The target is a bacterial DUF2442 domain-containing protein.

Target sequence: MQWDVVEVKLCGEYALQVRFRDGVEGRVSFLPSFFRGVFASLKDQAQFNQVRLIEGVVTWPGELDLAPDAMHDEIKRNGHWLLA

Starting minibinder sequence: SNPLLAPVVIRVRRLEGGDIAEGEPYMSKVRSVEEGKRTTRRLASKFKGVPKENLEVQIAGPYADVADLEEIRDWAREKLGIRRVRFTAFPPNQ

In silico complex, binder last:
Amino acid sequence: MQWDVVEVKLCGEYALQVRFRDGVEGRVSFLPSFFRGVFASLKDQAQFNQVRLIEGVVTWPGELDLAPDAMHDEIKRNGHWLLA
Amino acid sequence: SNPLLAPVVIRVRRLEGGDIAEGEPYMSKVRSVEEGKRTTRRLASKFKGVPKENLEVQIAGPYADVADLEEIRDWAREKLGIRRVRFTAFPPNQ
């Protein structure tokens, strides 16, 4: 899929750089306020830093992920995605 | 029934060879844990002839109570036999 993530890198305390199969790329940043509910564990930097790609999807332990199709649309439109 | 404290979206999509297959997911907003269960069953049933191991349930509710989302996940696994259940973040509504 064109919105498959082909590269993810840590690029800040709570920030990622992502690149998609079709060449779209951008920054994904997280405000501390995002880290609640099922995502609360990611406020711990050691947990956040365990991000990885699984079959084109940005994923963390705990069955947590970022929707690649929706992320692609957001980054294509706005150049970045800020989660709060 | 247990009303949800924040919006939750249930998405069900097909897998092909372990990857997300082409096509739009079926999805719906839900307002309670029980509605989440019923909705997951309903959306999954739209994939006639697709084995349960080739379906994925995505639960988008970053602000909802963890126990409520886990209850929907566990029910889908136990009662529907759908093992691929994930908690997913979406961009905010435009």
């Amino acid at each position: 899929m064109q919105w498959d993530v082909v590269e993810v890198k840590l690029c800040g305390e709570y920030a990622l750089q992502v690149r998609f199969r079709d060449g779209v790329e951008g920054r994904v940043s997280f405000l501390p306020s995002f880290f609640r509910g099922v995502f609360a564990s990611l406020k711990d930097q050691a947990q956040f830093n365990q991000v990885r790609l699984i079959e084109g999807v940005v994923t963390w332990p705990g069955e947590l992920d970022l929707a690649p199709d929706a992320m692609h649309d957001e980054i294509k439109r706005n150049g970045h995605w800020l989660l709060a | 029934s247990n009303p949800l404290l924040a919006p939750v979206v249930i998405r069900v999509r097909r897998l092909e060879g372990g990857d997300i297959a082409e096509g739009e997911p079926y999805m719906s907003k839900v307002r309670s844990v029980e509605e989440g269960k019923r909705t997951t069953r309903r959306l999954a049933s739209k994939f006639k002839g697709v084995p349960k191991e080739n379906l994925e349930v995505q639960i988008a509710g970053p602000y909802a109570d963890v126990a409520d989302l886990e209850e929907i996940r566990d029910w889908a696994r136990e009662k529907l036999g759908i093992r691929r259940v994930r908690f997913t973040a979406f961009p905010p509504n435009q």

Every structure and binding outcome described here is a computational prediction, not a measurement.

Candidate 1 changes the binder's V to L at position 66 and P to V at position 92, and is predicted to bind worse than the starting design. In helix 2, V66 rests against target G37 and V38, whereas L66 reaches only V38. The loop substitution at 92 removes a faint contact with target W81. Either could be responsible, and the start remains the working design.

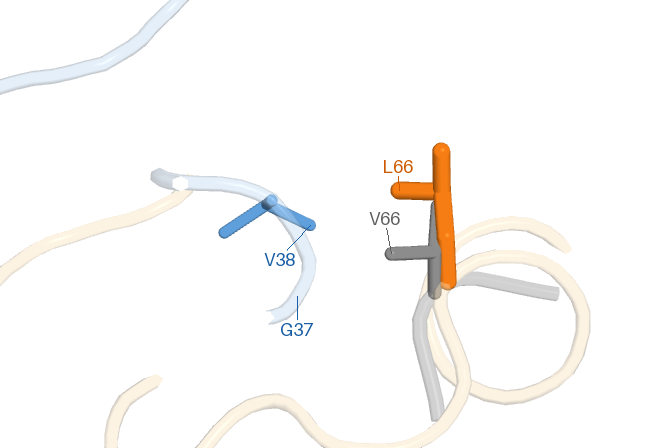
V to L at position 66 beside target G37 and V38, with the old side chain gray, the new one orange and target residues blue. In every panel, a dashed line is a polar contact in that particular model; the text follows the consensus of the predictions, so the two can differ.

Candidate 2 combines P to E at position 62 with F to I at position 87, and scores far below the working design. Binder P62, in a loop, only grazes target F34, R36 and G37. Binder F87, in strand 4, lies against target V38 and L64 while its backbone hydrogen-bonds to those of target E63 and D65. The variant cannot be placed reliably on the target, so its contacts are unknown. Neither substitution is kept.

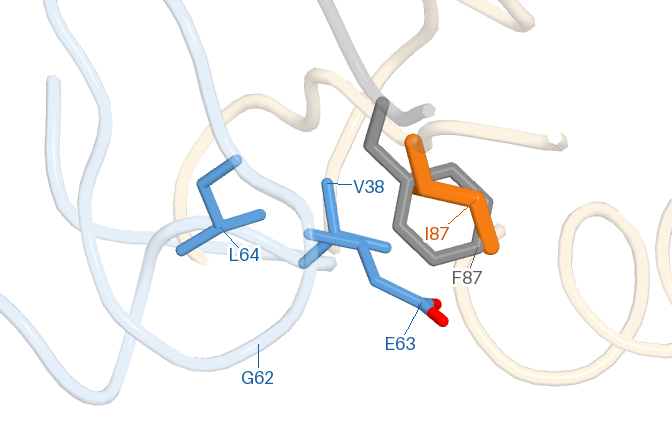
F to I at position 87, overlaid on the earlier design's pose, with target V38, G62, E63 and L64.

Candidate 3, G to Y at position 18, scores about level with the working design. The loop glycine just brushes target E55, and tyrosine finds no lasting partner. Neighboring binder D19 is no longer close to the like-charged E55, but no net benefit appears. G18 stays.

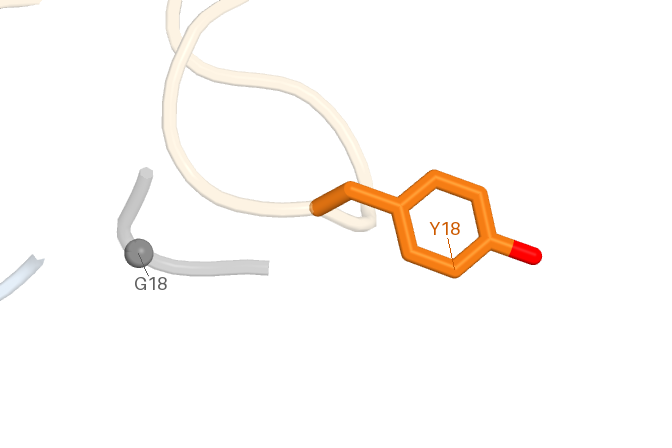
G to Y at position 18, with the old binder overlaid on the new pose and no target residue near enough to draw.

Candidate 4 makes F to I at position 87 alone and is expected to be a much weaker binder. Again no dependable binding pose emerges, so this substitution suffices to account for the result of candidate 2. The shorter, β-branched isoleucine probably cannot cover target V38 and L64 as the aromatic ring does, which may unsettle the adjoining backbone pairing. F87 is retained.

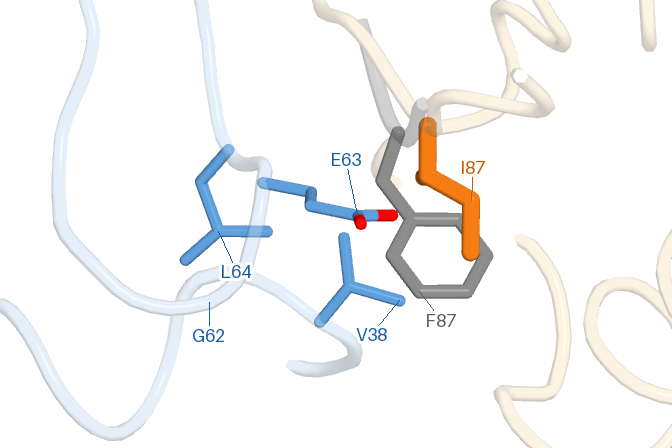
F to I at position 87, with target V38, G62, E63 and L64.

Candidate 5, P to S at position 91, is predicted to bind better. In strand 4, proline nestles against target A70, E74 and W81, while serine only skims W81. Elsewhere, binder P62 and Y63 gain hydrogen bonds to target R36, binder D19 moves clear of target E55, and binder I20 loses contact with target W3. The benefit may come from these wider adjustments, since local packing decreases. This becomes the working design.

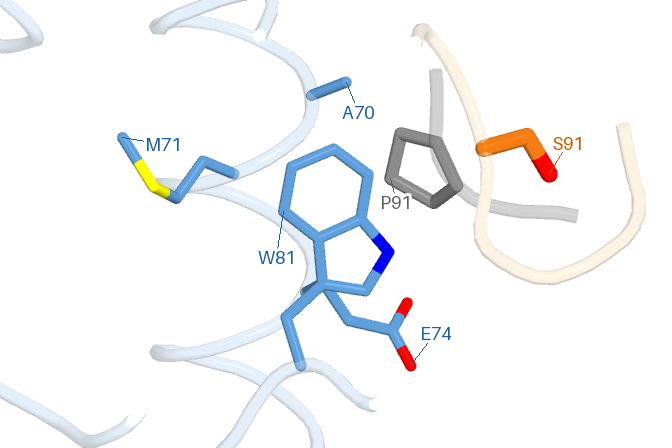
P to S at position 91, with target A70, M71, E74 and W81.

Candidate 6, R to L at position 86, is inferior by the score. Leucine preserves this strand 4 residue's packing against target E63 and D65 but cannot form its salt bridge to D65. Binder E56 also comes close to D65, and binder P62 loses its hydrogen bond to target R36. A positive charge seems useful among these acidic side chains, and R86 stays.

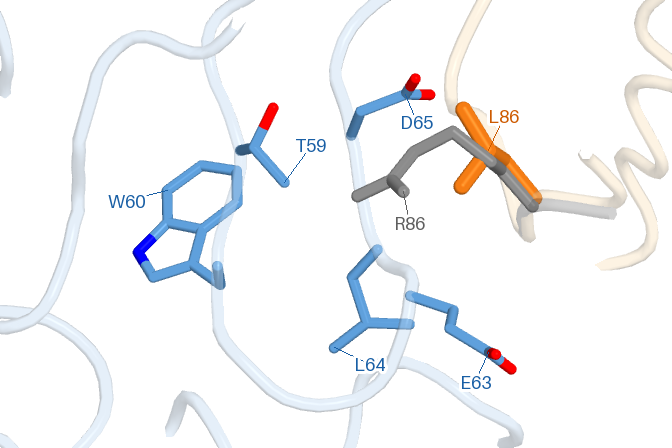
R to L at position 86, with target T59, W60, E63, L64 and D65.

Candidate 7, F to M at position 90, leaves predicted binding about unchanged. Either hydrophobic side chain reaches target A67 from strand 4, suggesting that the ring is dispensable here. The hydrogen bond between binder P62 and target R36 disappears without evident cost. The working design keeps F90.

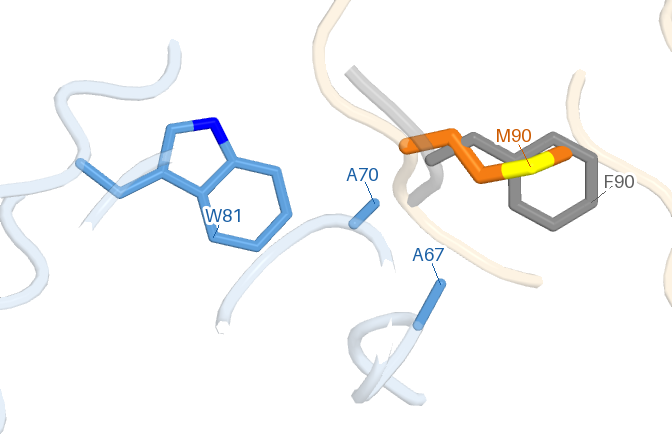
F to M at position 90, with target A67, A70 and W81.

Candidate 8 pairs Y to D at position 63 with S to P at position 91, and scores above the working design. Loop residue Y63 hydrogen-bonds to and leans on target R36, whereas D63 forms a salt bridge with it. The restored proline regains target A70, E74 and W81, although binder E56 now sits near target D65. Since serine was preferred in candidate 5, the new charge pair is a plausible source of the gain, but it is not tested alone. Both substitutions carry forward.

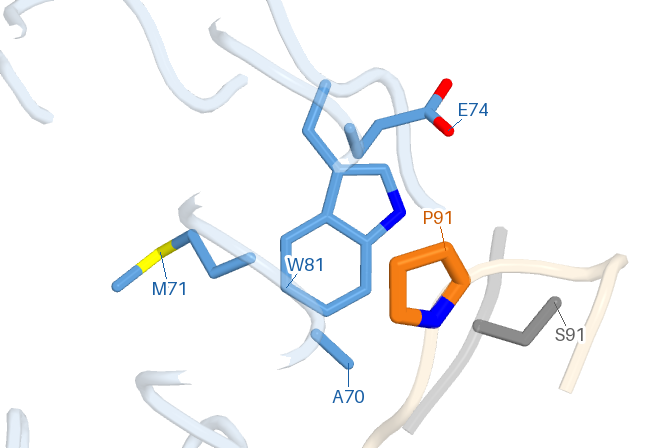
S to P at position 91, with target A70, M71, E74 and W81.

Candidate 9, D to R at position 19, is predicted to boost binding. The loop aspartate holds a negative charge near target E55, while arginine lies against E55 and hydrogen-bonds to its backbone. Replacing repulsion with contact appears to outweigh two drawbacks: R19 is near the positive target R21, and binder R86 loses its salt bridge to target D65 while gaining packing against target E63. R19 joins the working design.

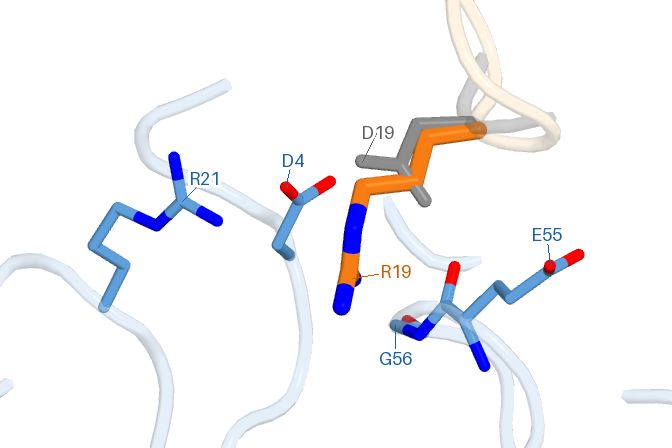
D to R at position 19, with target D4, R21, E55 and G56.

Candidate 10, E to L at position 56, is expected to be a stronger binder. The strand 3 glutamate sits near target D65, and leucine makes no persistent target contact. Binder R86 recovers its salt bridge to D65, though binder R19 loses its hydrogen bond to target E55. The likely benefit is the removal of a repelling charge, which needs no new contact from leucine itself. L56 is adopted.

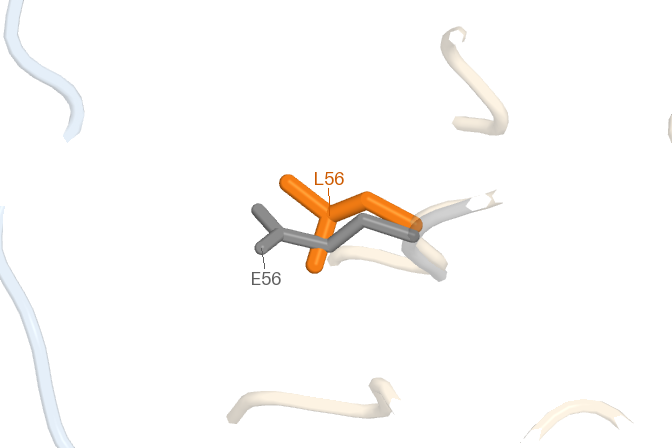
E to L at position 56, with no target residue near enough to draw.

Candidate 11, R to Y at position 73, is comparable by the score. In helix 2, arginine forms a salt bridge with target E63, while tyrosine simply rests against it. Binder R77 also loses its bridge to E63, but binder R86 switches its bridge from target D65 to E63, and binder F87 gains packing there. These exchanges may offset one another. R73 remains.

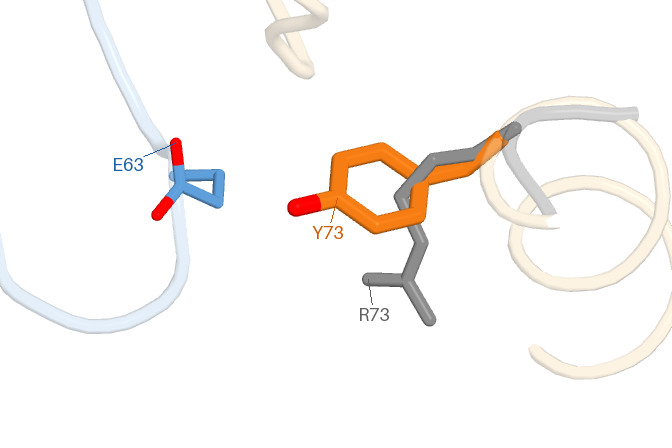
R to Y at position 73, with target E63.

Candidate 12 carries E to K at position 22 and P to N at position 91, which together are predicted to diminish binding. Loop residue 22 goes from lying against target M1 to scarcely reaching it. Binder N91 gives up proline's packing against target A70, E74 and W81, keeping only a glancing contact with W81. Serine lost the same packing yet scored higher in candidate 5, so that loss alone is not a sufficient explanation. The two effects cannot be separated, and both substitutions are set aside.

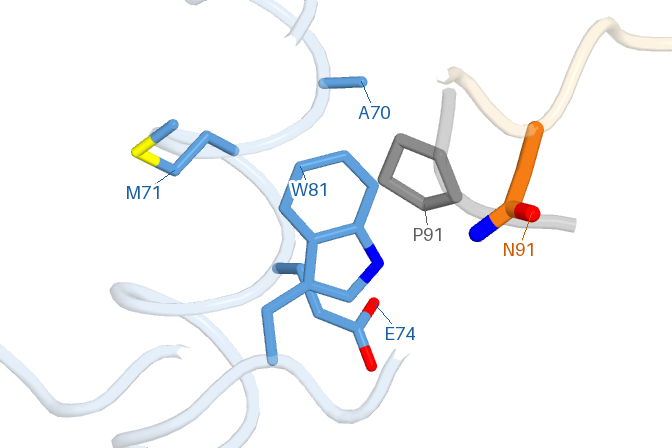
P to N at position 91, with target A70, M71, E74 and W81.

Candidate 13, E to S at position 22, is predicted to bind about as well as the working design. Serine maintains the contact with target M1, so neither glutamate's charge nor its length appears necessary. E22 stays.

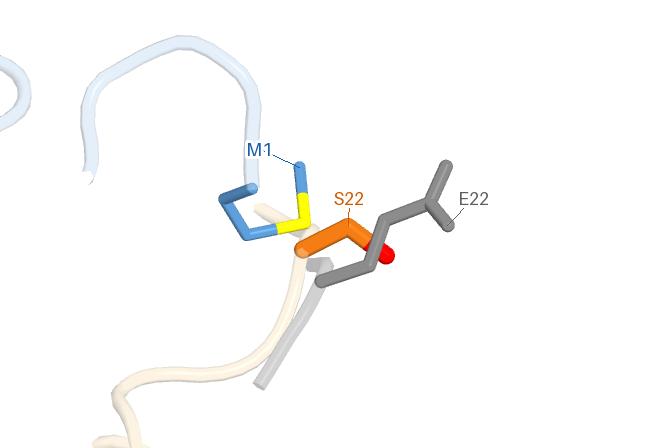
E to S at position 22, with target M1.

Candidate 14, I to L at position 20, scores below the working design. Both isomers reach from the loop to target W3 and P68, and binder R19 even regains its hydrogen bond to the backbone of target E55. The contacts do not explain the decline, though side-chain shape may matter. I20 is kept.

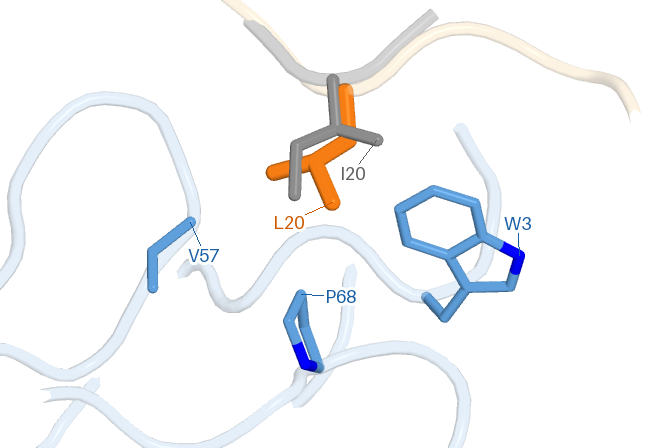
I to L at position 20, with target W3, V57 and P68.

Candidate 15 repeats F to M at position 90 on the current working design, and again scores about the same. Both side chains now touch target A67 and A70, while binder T88 loses its packing against target D65 in the variant. Methionine again seems an adequate stand-in, but it is not adopted.

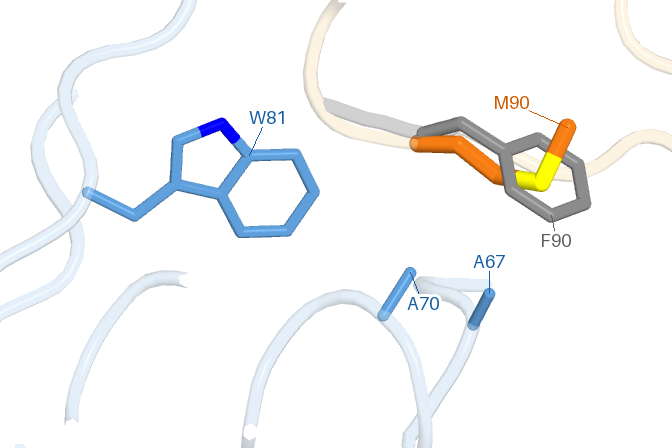
F to M at position 90, with target A67, A70 and W81.

Candidate 16, R to S at position 77, makes little difference to predicted binding. The helix 2 arginine forms a salt bridge with target E63, and serine has no consistent target contact. The bridge may be redundant because binder R73 also pairs with E63. The working design is unchanged.

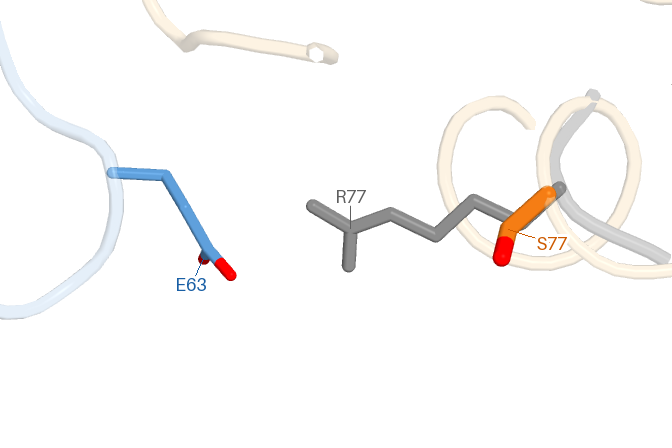
R to S at position 77, with target E63.

The best design overall is candidate 10, which scores far above the start and has a confidently predicted interface. It differs from the start by D to R at position 19, E to L at position 56 and Y to D at position 63.

Final sequence: SNPLLAPVVIRVRRLEGGRIAEGEPYMSKVRSVEEGKRTTRRLASKFKGVPKENLLVQIAGPDADVADLEEIRDWAREKLGIRRVRFTAFPPNQ

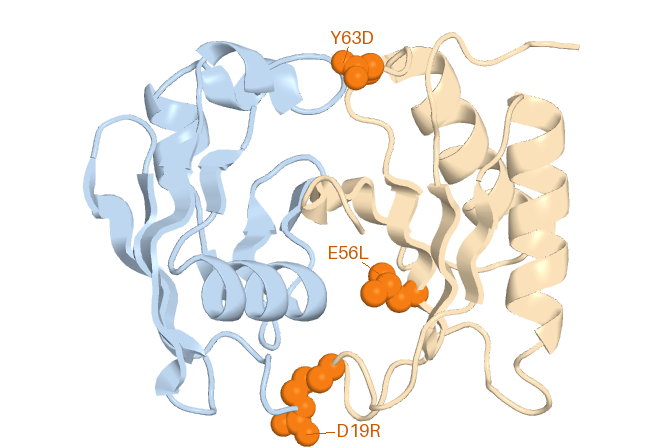
The final complex, with the target pale blue, the binder pale orange and side chains that differ from the start as orange spheres.

The predictions favor a binder whose strand 4 pairs with the target backbone, through binder F87 and A89 against target E63, D65 and A67. Phenylalanine at 87, covering target V38 and L64, is the clearest side-chain preference. Binder A89 fits against target F34 and F39, and binder T88 hydrogen-bonds to target D65, though neither is varied. Around this core, binder position 90 accepts phenylalanine or methionine, and position 20 prefers isoleucine to leucine. The evidence for binder P91 is mixed, and V66 is tested only in a pair.

The predictions also favor charges that complement the target: arginine at binder position 19 near target E55, arginine at 86 and an uncharged residue at 56 near target D65, and probably aspartate at 63 opposite target R36. Binder positions 22, 73 and 77 each tolerate the single substitution tried. The features to avoid are acidic side chains facing target E55 or D65, leucine at binder position 20 or 86, and above all isoleucine in place of the aromatic ring at 87.